# Redesigning a minibinder against a DinB-like protein

The target was a DinB-like domain-containing protein from Actinomycetota.

Target sequence: MSKEVFATSLDDVARVQEFYGAFASRLDNVPSDGGWSASQCLAHICDTEISLSLRVRMILTSDNYQFSAWDEDAFAVIKKDRDAKTSVDTFAALRHNNLDLLSGLSADKLERLGVEANGEPVKLIDYLAYMSKHIKAHLEQAVAASK

Starting binder sequence: SRELTDEEKDEKLYNTMINSIDFLMAVIKIDDADEFRAKFKAFLEKKGVNIPLTKERAKRIFDRVQALN

This is the structural model for those sequences.
Amino acid sequence: MSKEVFATSLDDVARVQEFYGAFASRLDNVPSDGGWSASQCLAHICDTEISLSLRVRMILTSDNYQFSAWDEDAFAVIKKDRDAKTSVDTFAALRHNNLDLLSGLSADKLERLGVEANGEPVKLIDYLAYMSKHIKAHLEQAVAASK
Amino acid sequence: SRELTDEEKDEKLYNTMINSIDFLMAVIKIDDADEFRAKFKAFLEKKGVNIPLTKERAKRIFDRVQALN
């Protein structure tokens, strides 16, 4: 279980980097419905990893750490033309740092709980797995935007 | 601006959902389509999104979310 989650989480870096390399000339295309461009999806992936980075550390150091809500729509409009290479490189560095932090930790540490904004508990290891699903969804969104 | 097609409406609602990792975490665990629709409808109302979440649209989006598992 945890080994598969760690492997998938590391593979996320390669998936994001491969997308960036394959679609670099089309990252700023805006969908006809006014939704996010691929560059915005990549920036969001990076911003989400920044949030994950703090939450992971708080879960490890505080019992039942209560997640603070963050407004992803508000973050997305801070700056629309975010540099995609910077987003990808920052995401990769953060993910590598987070996986280094988590590697070799005992099962009881990986099963420590955070508390989601809705009050539901989430295990640290499950939160990491959910992040990979979130990235999969956003890369699909980014491919669609790049058409 | 033109009217969105049903497919574009589905995509816009799906993207509104996945743009919130915290909401996605809350609903990806749900294995009941009616429970999913109820929670997603409340989320969309809070976001001020006016596209109706019909039972059929909710089922299509639910199936798409389940494919992430």

All structures and binding outcomes described here were computed rather than measured.

## Step 1: N19D

The swap N19D ranked far worse than the starting design. Asn19, in the binder's first helix, had rested against the target's Trp36. The variant could not be placed reliably, so any penalty for bringing a negative charge to this spot was only an inference.

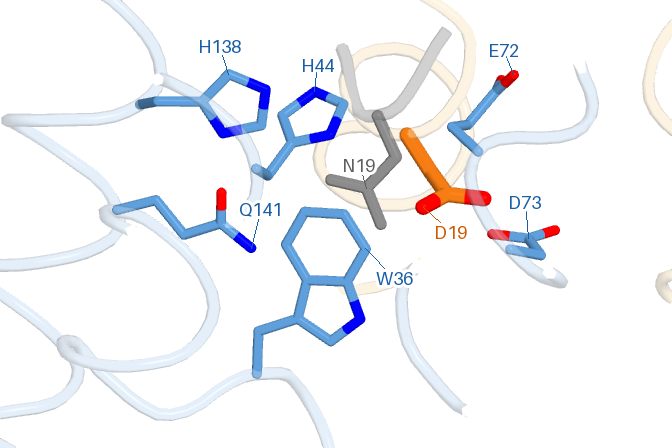
N19D laid onto the earlier pose, with the old side chain gray, the new one orange and target residues, including Trp36, Asp73 and Gln141, blue. Only one of the repeated predictions is pictured each time, with dashes for its possible hydrogen bonds; only those that persist from model to model count as bonds in the text.

## Step 2: M25Y

M25Y was favored by the calculation and became the current lead. In the binder's second helix, Met25 had lain against the target's Tyr127 and Tyr130. Tyrosine kept those neighbors, reached Glu116 and Val122, and made a backbone hydrogen bond to Tyr130. Its broad ring probably covered this partly aromatic patch better.

Nearby, the binder's Asn19 and Ile21 gained hydrogen bonds to the target's Gln141 and Tyr130, respectively, while its Ile18 and Leu24 lost contacts with target His134.

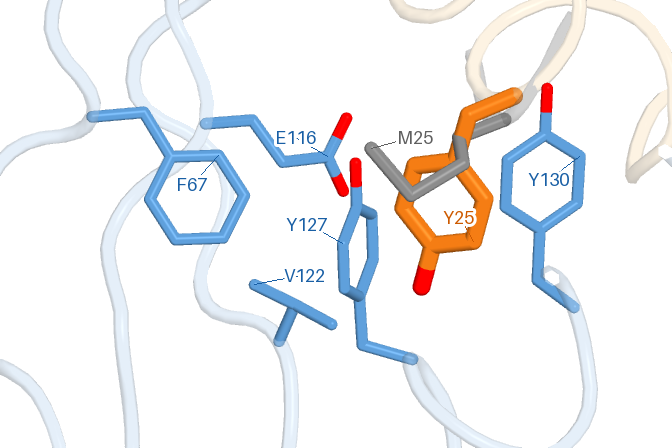
M25Y beside target residues Glu116, Val122, Tyr127 and Tyr130.

## Step 3: I21V/L24F/A33L

With I21V/L24F/A33L, the binder was predicted to bind more tightly, and all three swaps were carried forward. The smaller Val21, in helix 2, kept isoleucine's contacts with the target's Thr48, Trp70 and His134 and its backbone bond to Tyr130. It gave up packing against Tyr130 and Met131 but picked up Glu72, including a backbone hydrogen bond.

In the same helix, Phe24 spread from target Tyr130 onto His134 and Ala137, plausibly filling space that leucine had left. Position 33, in helix 3, had no lasting contact before or after. No single swap could be given the credit.

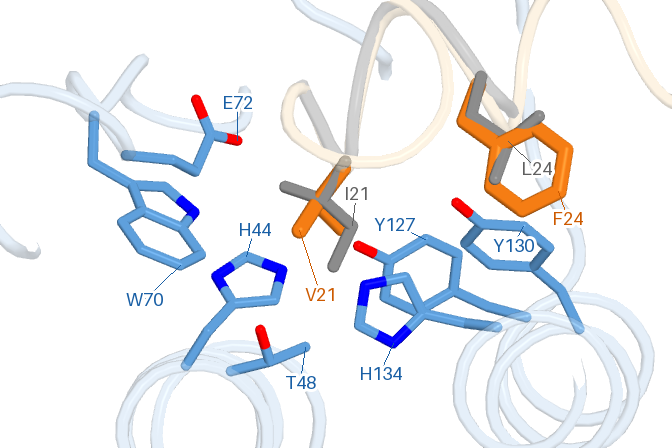
I21V and L24F with target residues including Thr48, Trp70, Glu72, Tyr130 and His134.

## Step 4: D22L

By the model, D22L was much less likely to bind than the current lead. The binder's Asp22, in helix 2, had formed a salt bridge with the target's Arg55, whereas leucine settled against target Glu116 and Ala117. Nonpolar contact was apparently a poor substitute for the charge pair.

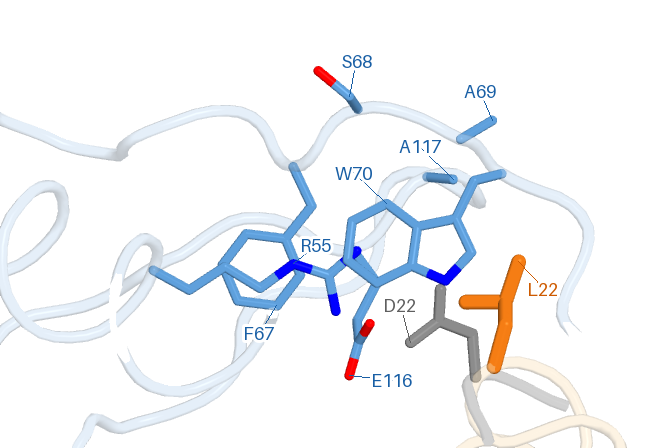
D22L among target residues including Arg55, Trp70, Glu116 and Ala117.

## Step 5: I18M

The calculation strongly disfavored I18M. Ile18, in the binder's first helix, had fitted against the target's Ala137, His138 and Gln141. Methionine kept Ala137 and the backbone bond to His138, but its other packing shifted to His134. The binder's Val21 and Phe24 also lost contacts with target Tyr130, suggesting that the longer, unbranched chain disturbed its neighbors.

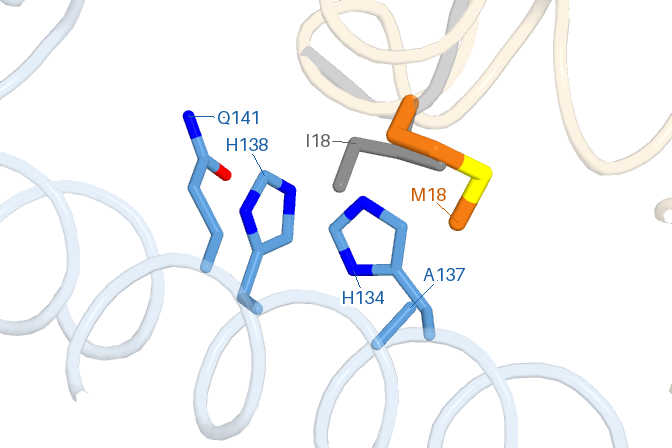
I18M next to the target's His134, Ala137, His138 and Gln141.

## Step 6: F24Q

F24Q was predicted to bind far more weakly. Glutamine still touched the target's Tyr130 and His134, and even hydrogen-bonded to Tyr130, but it no longer reached Ala137. The polar bond seemingly could not repay the loss of a flat, hydrophobic ring.

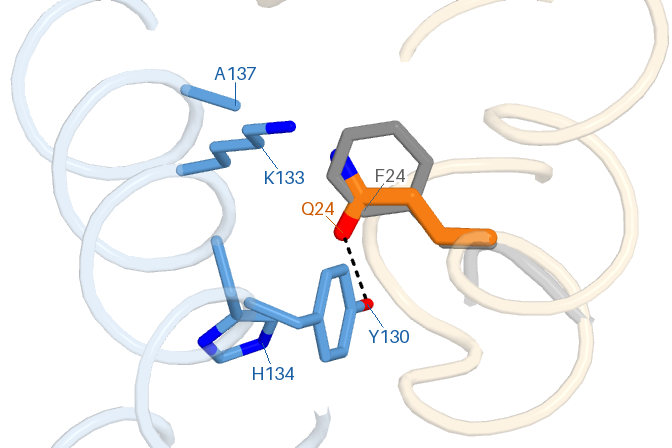
F24Q facing target residues Tyr130, Lys133, His134 and Ala137.

## Step 7: I28Y

I28Y ranked about level with the current lead and was not kept. At this helix 2 position, either side chain leaned on the target's Tyr130 and Lys133, so the larger ring found no new partner. The salt bridge from binder Lys29 to target Glu116 and the hydrogen bond from binder Asn69 to target Lys133 disappeared at little net cost.

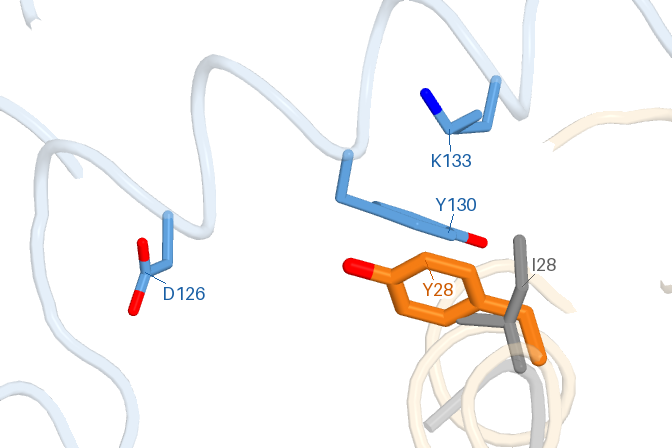
I28Y with the target's Asp126, Tyr130 and Lys133.

## Step 8: I18Q

I18Q was computed to be highly unfavorable. The contacts did not explain this: glutamine retained isoleucine's target partners and added a hydrogen bond to Gln141. Taken with the methionine result, it hinted that isoleucine's compact, branched hydrophobic shape mattered.

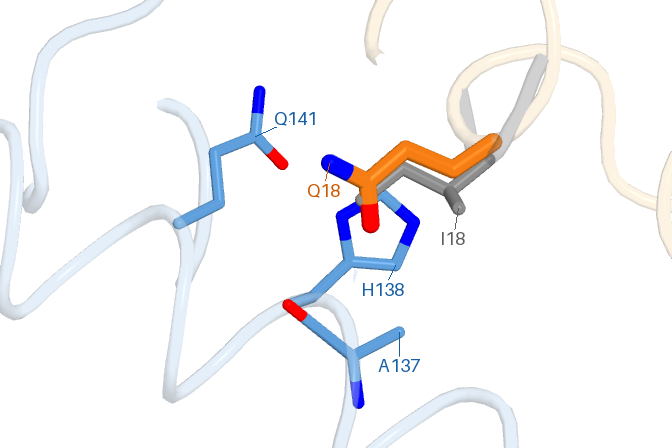
I18Q alongside target residues Ala137, His138 and Gln141.

## Step 9: N19D/K29H/L68Y

Together, N19D/K29H/L68Y ranked far below the current lead. Asp19 preserved asparagine's contacts with the target's Trp36 and Gln141 but put a negative charge near target Asp73. In the loop after helix 2, His29 lost lysine's salt bridge to target Glu116. In helix 4, Tyr68 extended leucine's contact with target Lys136 to Lys133 and Ala137, and hydrogen-bonded to Glu140.

Repulsion at position 19 would agree with step 1, although the other swaps may have contributed.

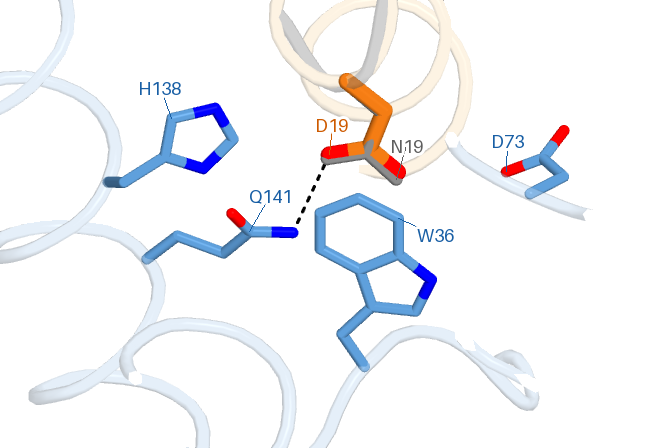
N19D near the target's Trp36, Asp73, His138 and Gln141.

## Step 10: F24V

The model made F24V much less likely to bind. Valine held on to the target's Tyr130 but fell short of His134 and Ala137, which phenylalanine had covered. Hydrophobicity without the ring's reach appeared insufficient.

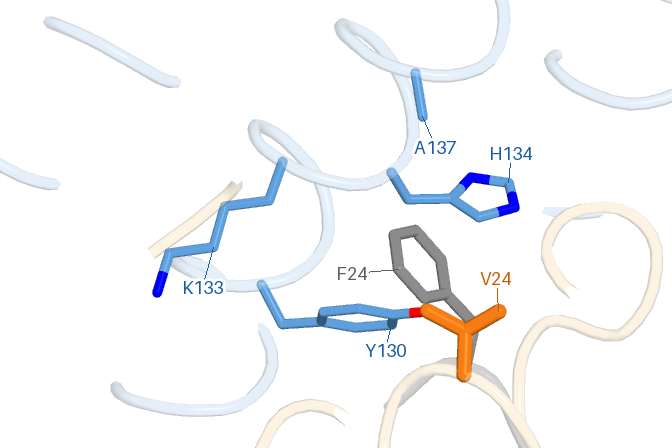
F24V opposite target residues Tyr130, Lys133, His134 and Ala137.

## Step 11: A67E

A67E ranked better and joined the current lead. Alanine and glutamate alike only grazed the target's Lys136 from the binder's fourth helix, so the contacts offered no clear explanation. Longer-range attraction to that lysine was possible, but no salt bridge appeared.

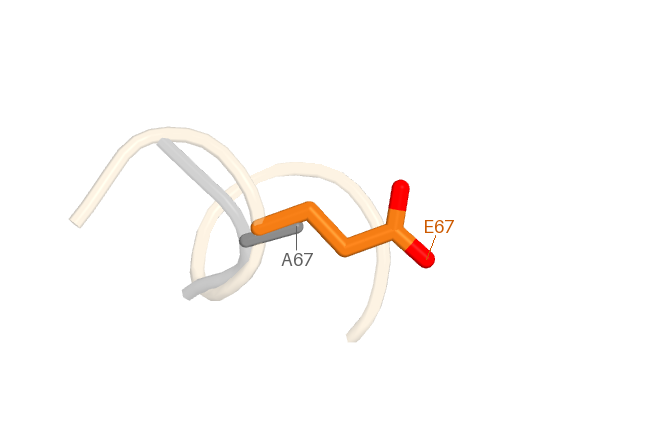
A67E, with no target residue near enough to draw.

## Step 12: A26L

Against the updated lead, A26L was heavily disfavored by the calculation. Ala26, in helix 2, had brushed the target's Glu116 and Asn118, and leucine brushed only Asn118. Neighboring contacts shifted: binder Val21 lost its backbone bond to target Tyr130, and binder Phe24 traded Tyr130 and Ala137 for Lys133. The extra bulk may have nudged the helix out of its seat.

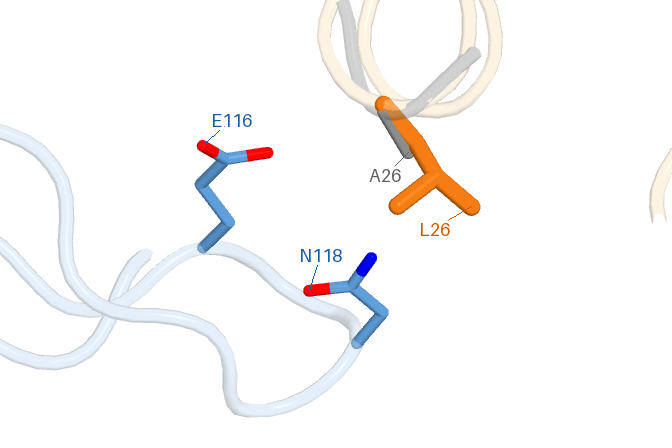
A26L beside the target's Glu116 and Asn118.

## Step 13: I18Y/I28F/E67A

Far weaker binding was predicted for I18Y/I28F/E67A, and no dependable arrangement of the complex emerged. The swaps put rings where the binder's Ile18 had met target Ala137, His138 and Gln141 and where its Ile28 had met Tyr130 and Lys133, while also undoing step 11. The earlier sensitivity of position 18 made Tyr18 a suspect, though an unproven one.

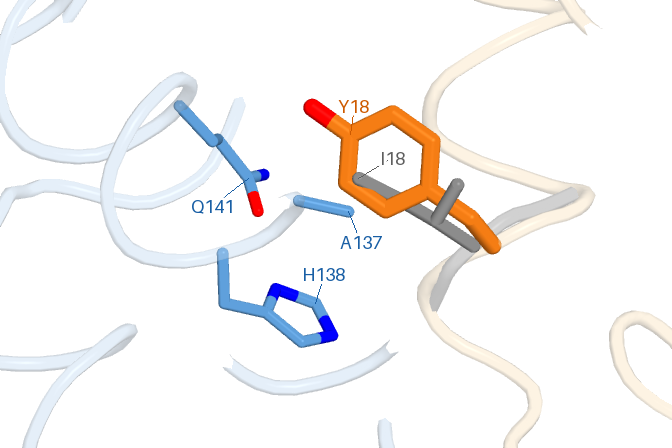
I18Y with target residues Ala137, His138 and Gln141.

## Step 14: N19F/R64I/L68K

N19F/R64I/L68K was computed to be very unfavorable, and its position on the target remained uncertain. Phenylalanine lacked the amide of binder Asn19, which had hydrogen-bonded to target Gln141. Lys68 brought a positive charge where leucine had touched target Lys136, while Arg64, also in helix 4, had had no regular target partner. Their effects could not be separated.

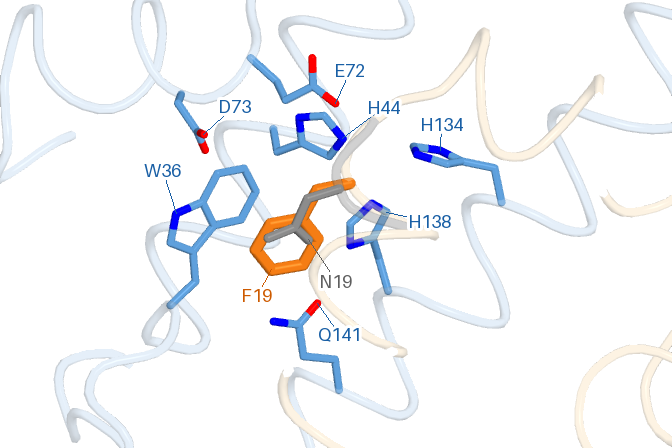
N19F amid target residues including Trp36, Asp73, His138 and Gln141.

## Step 15: Y14L

Y14L ranked much worse. Tyr14, in helix 1, had only skimmed the target's Ala137, and leucine made no persistent contact. The salt bridge from binder Lys47 to target Asp73 was also lost. So little direct contact hardly explained the drop, and the tyrosine may instead have supported the binder's own fold.

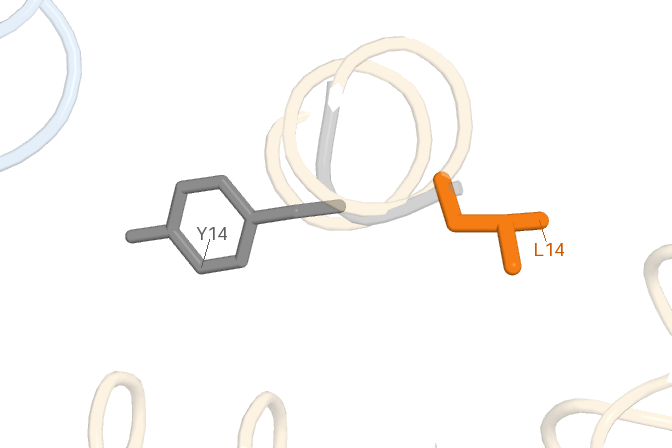
Y14L, with the old binder laid onto the new pose and no target residue close enough to show.

## Step 16: N19D/V21L/Y25F

By the model, N19D/V21L/Y25F was far less likely to bind, and it yielded no trustworthy structure of the complex. Leu21 added bulk where valine had nestled against the target's Thr48 and Trp70, and Phe25 removed the hydroxyl from the ring beside target Glu116 and Tyr127. Since N19D alone had been strongly disfavored, this step said little about the other two swaps.

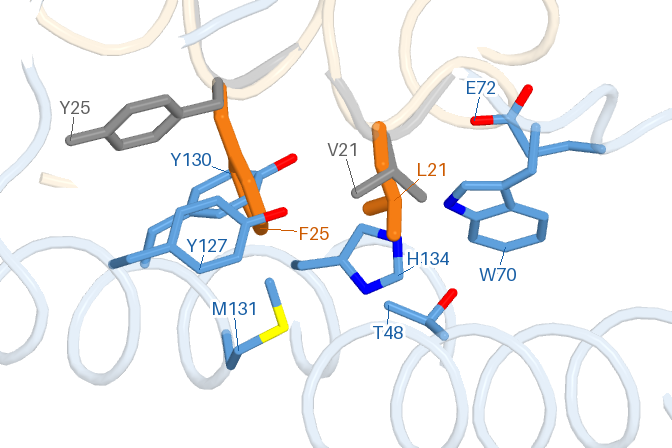
V21L and Y25F laid onto the earlier pose, near target residues including Thr48, Trp70, Tyr127 and Tyr130.

## Step 17: S20Y

The calculation disfavored S20Y. Ser20, in the loop between the binder's first two helices, had made glancing contact with the target's Glu72. Tyrosine pressed against Glu72 and Asp73 and hydrogen-bonded to the latter. However, binder Val21 lost its packing against Glu72 and binder Lys47 its salt bridge to Asp73, so the ring may have displaced more useful interactions.

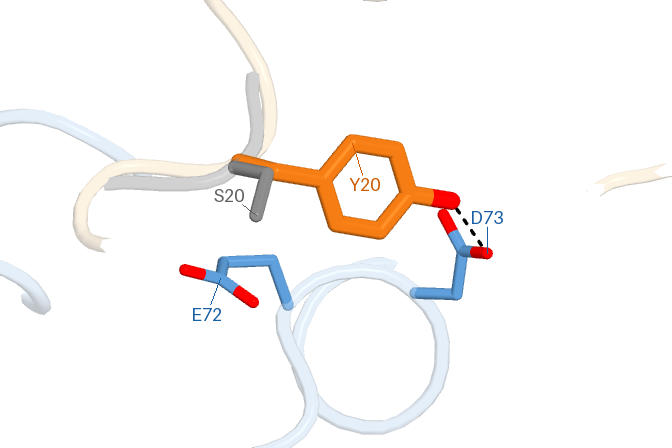
S20Y next to the target's Glu72 and Asp73.

## Step 18: F24Y

F24Y was predicted to bind much more weakly. Tyrosine met the target's Tyr130, His134 and Ala137 just as phenylalanine had. Elsewhere, binder Ile28 lost target Lys133, while binder Asp22 and Arg64 gained polar links to target Tyr127 and Glu140. These changes did not readily explain the result, though the added hydroxyl may have been costly to bury.

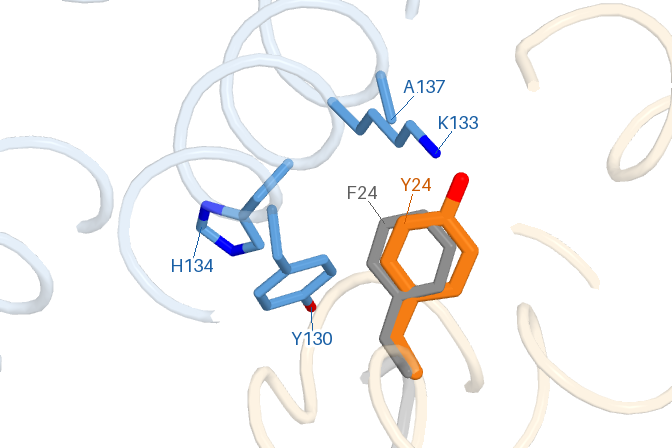
F24Y with target residues Tyr130, Lys133, His134 and Ala137.

## The final design

The best design was the lead from step 11, carrying I21V/L24F/M25Y/A33L/A67E. It ranked far better than the start, and its interface was predicted with confidence.

Final binder sequence: SRELTDEEKDEKLYNTMINSVDFFYAVIKIDDLDEFRAKFKAFLEKKGVNIPLTKERAKRIFDRVQELN

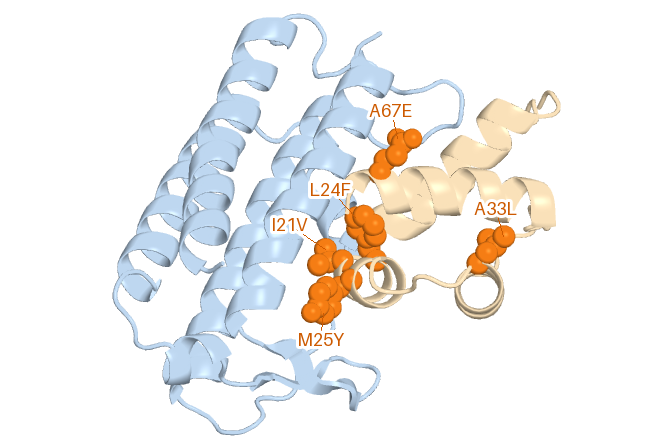
The whole final complex, with the target pale blue, the binder pale orange and side chains that differ from the start as orange spheres.

## What this target wants from a binder

The predictions favored a closely fitted hydrophobic center: branched Ile18 against the target's Ala137, His138 and Gln141, Phe24 across its Tyr130, His134 and Ala137, and Tyr25 over its Val122, Tyr127 and Tyr130. Compact Val21 sat by target Thr48 and Trp70, though it was never tested alone.

Around that center, they favored neutral Asn19 by target Trp36 and Gln141, acidic Asp22 opposite target Arg55, and glutamate over alanine at binder position 67. Binder Lys29 and Lys47 paired with target Glu116 and Asp73, and position 28 accepted isoleucine or tyrosine.

On the binder, the calculations argued against a negative charge at 19, losing the acid at 22, adding bulk at 20 or 26, and trading Tyr14 for leucine. Every replacement tried for Ile18 or Phe24 ranked far worse, even those that added a hydrogen bond.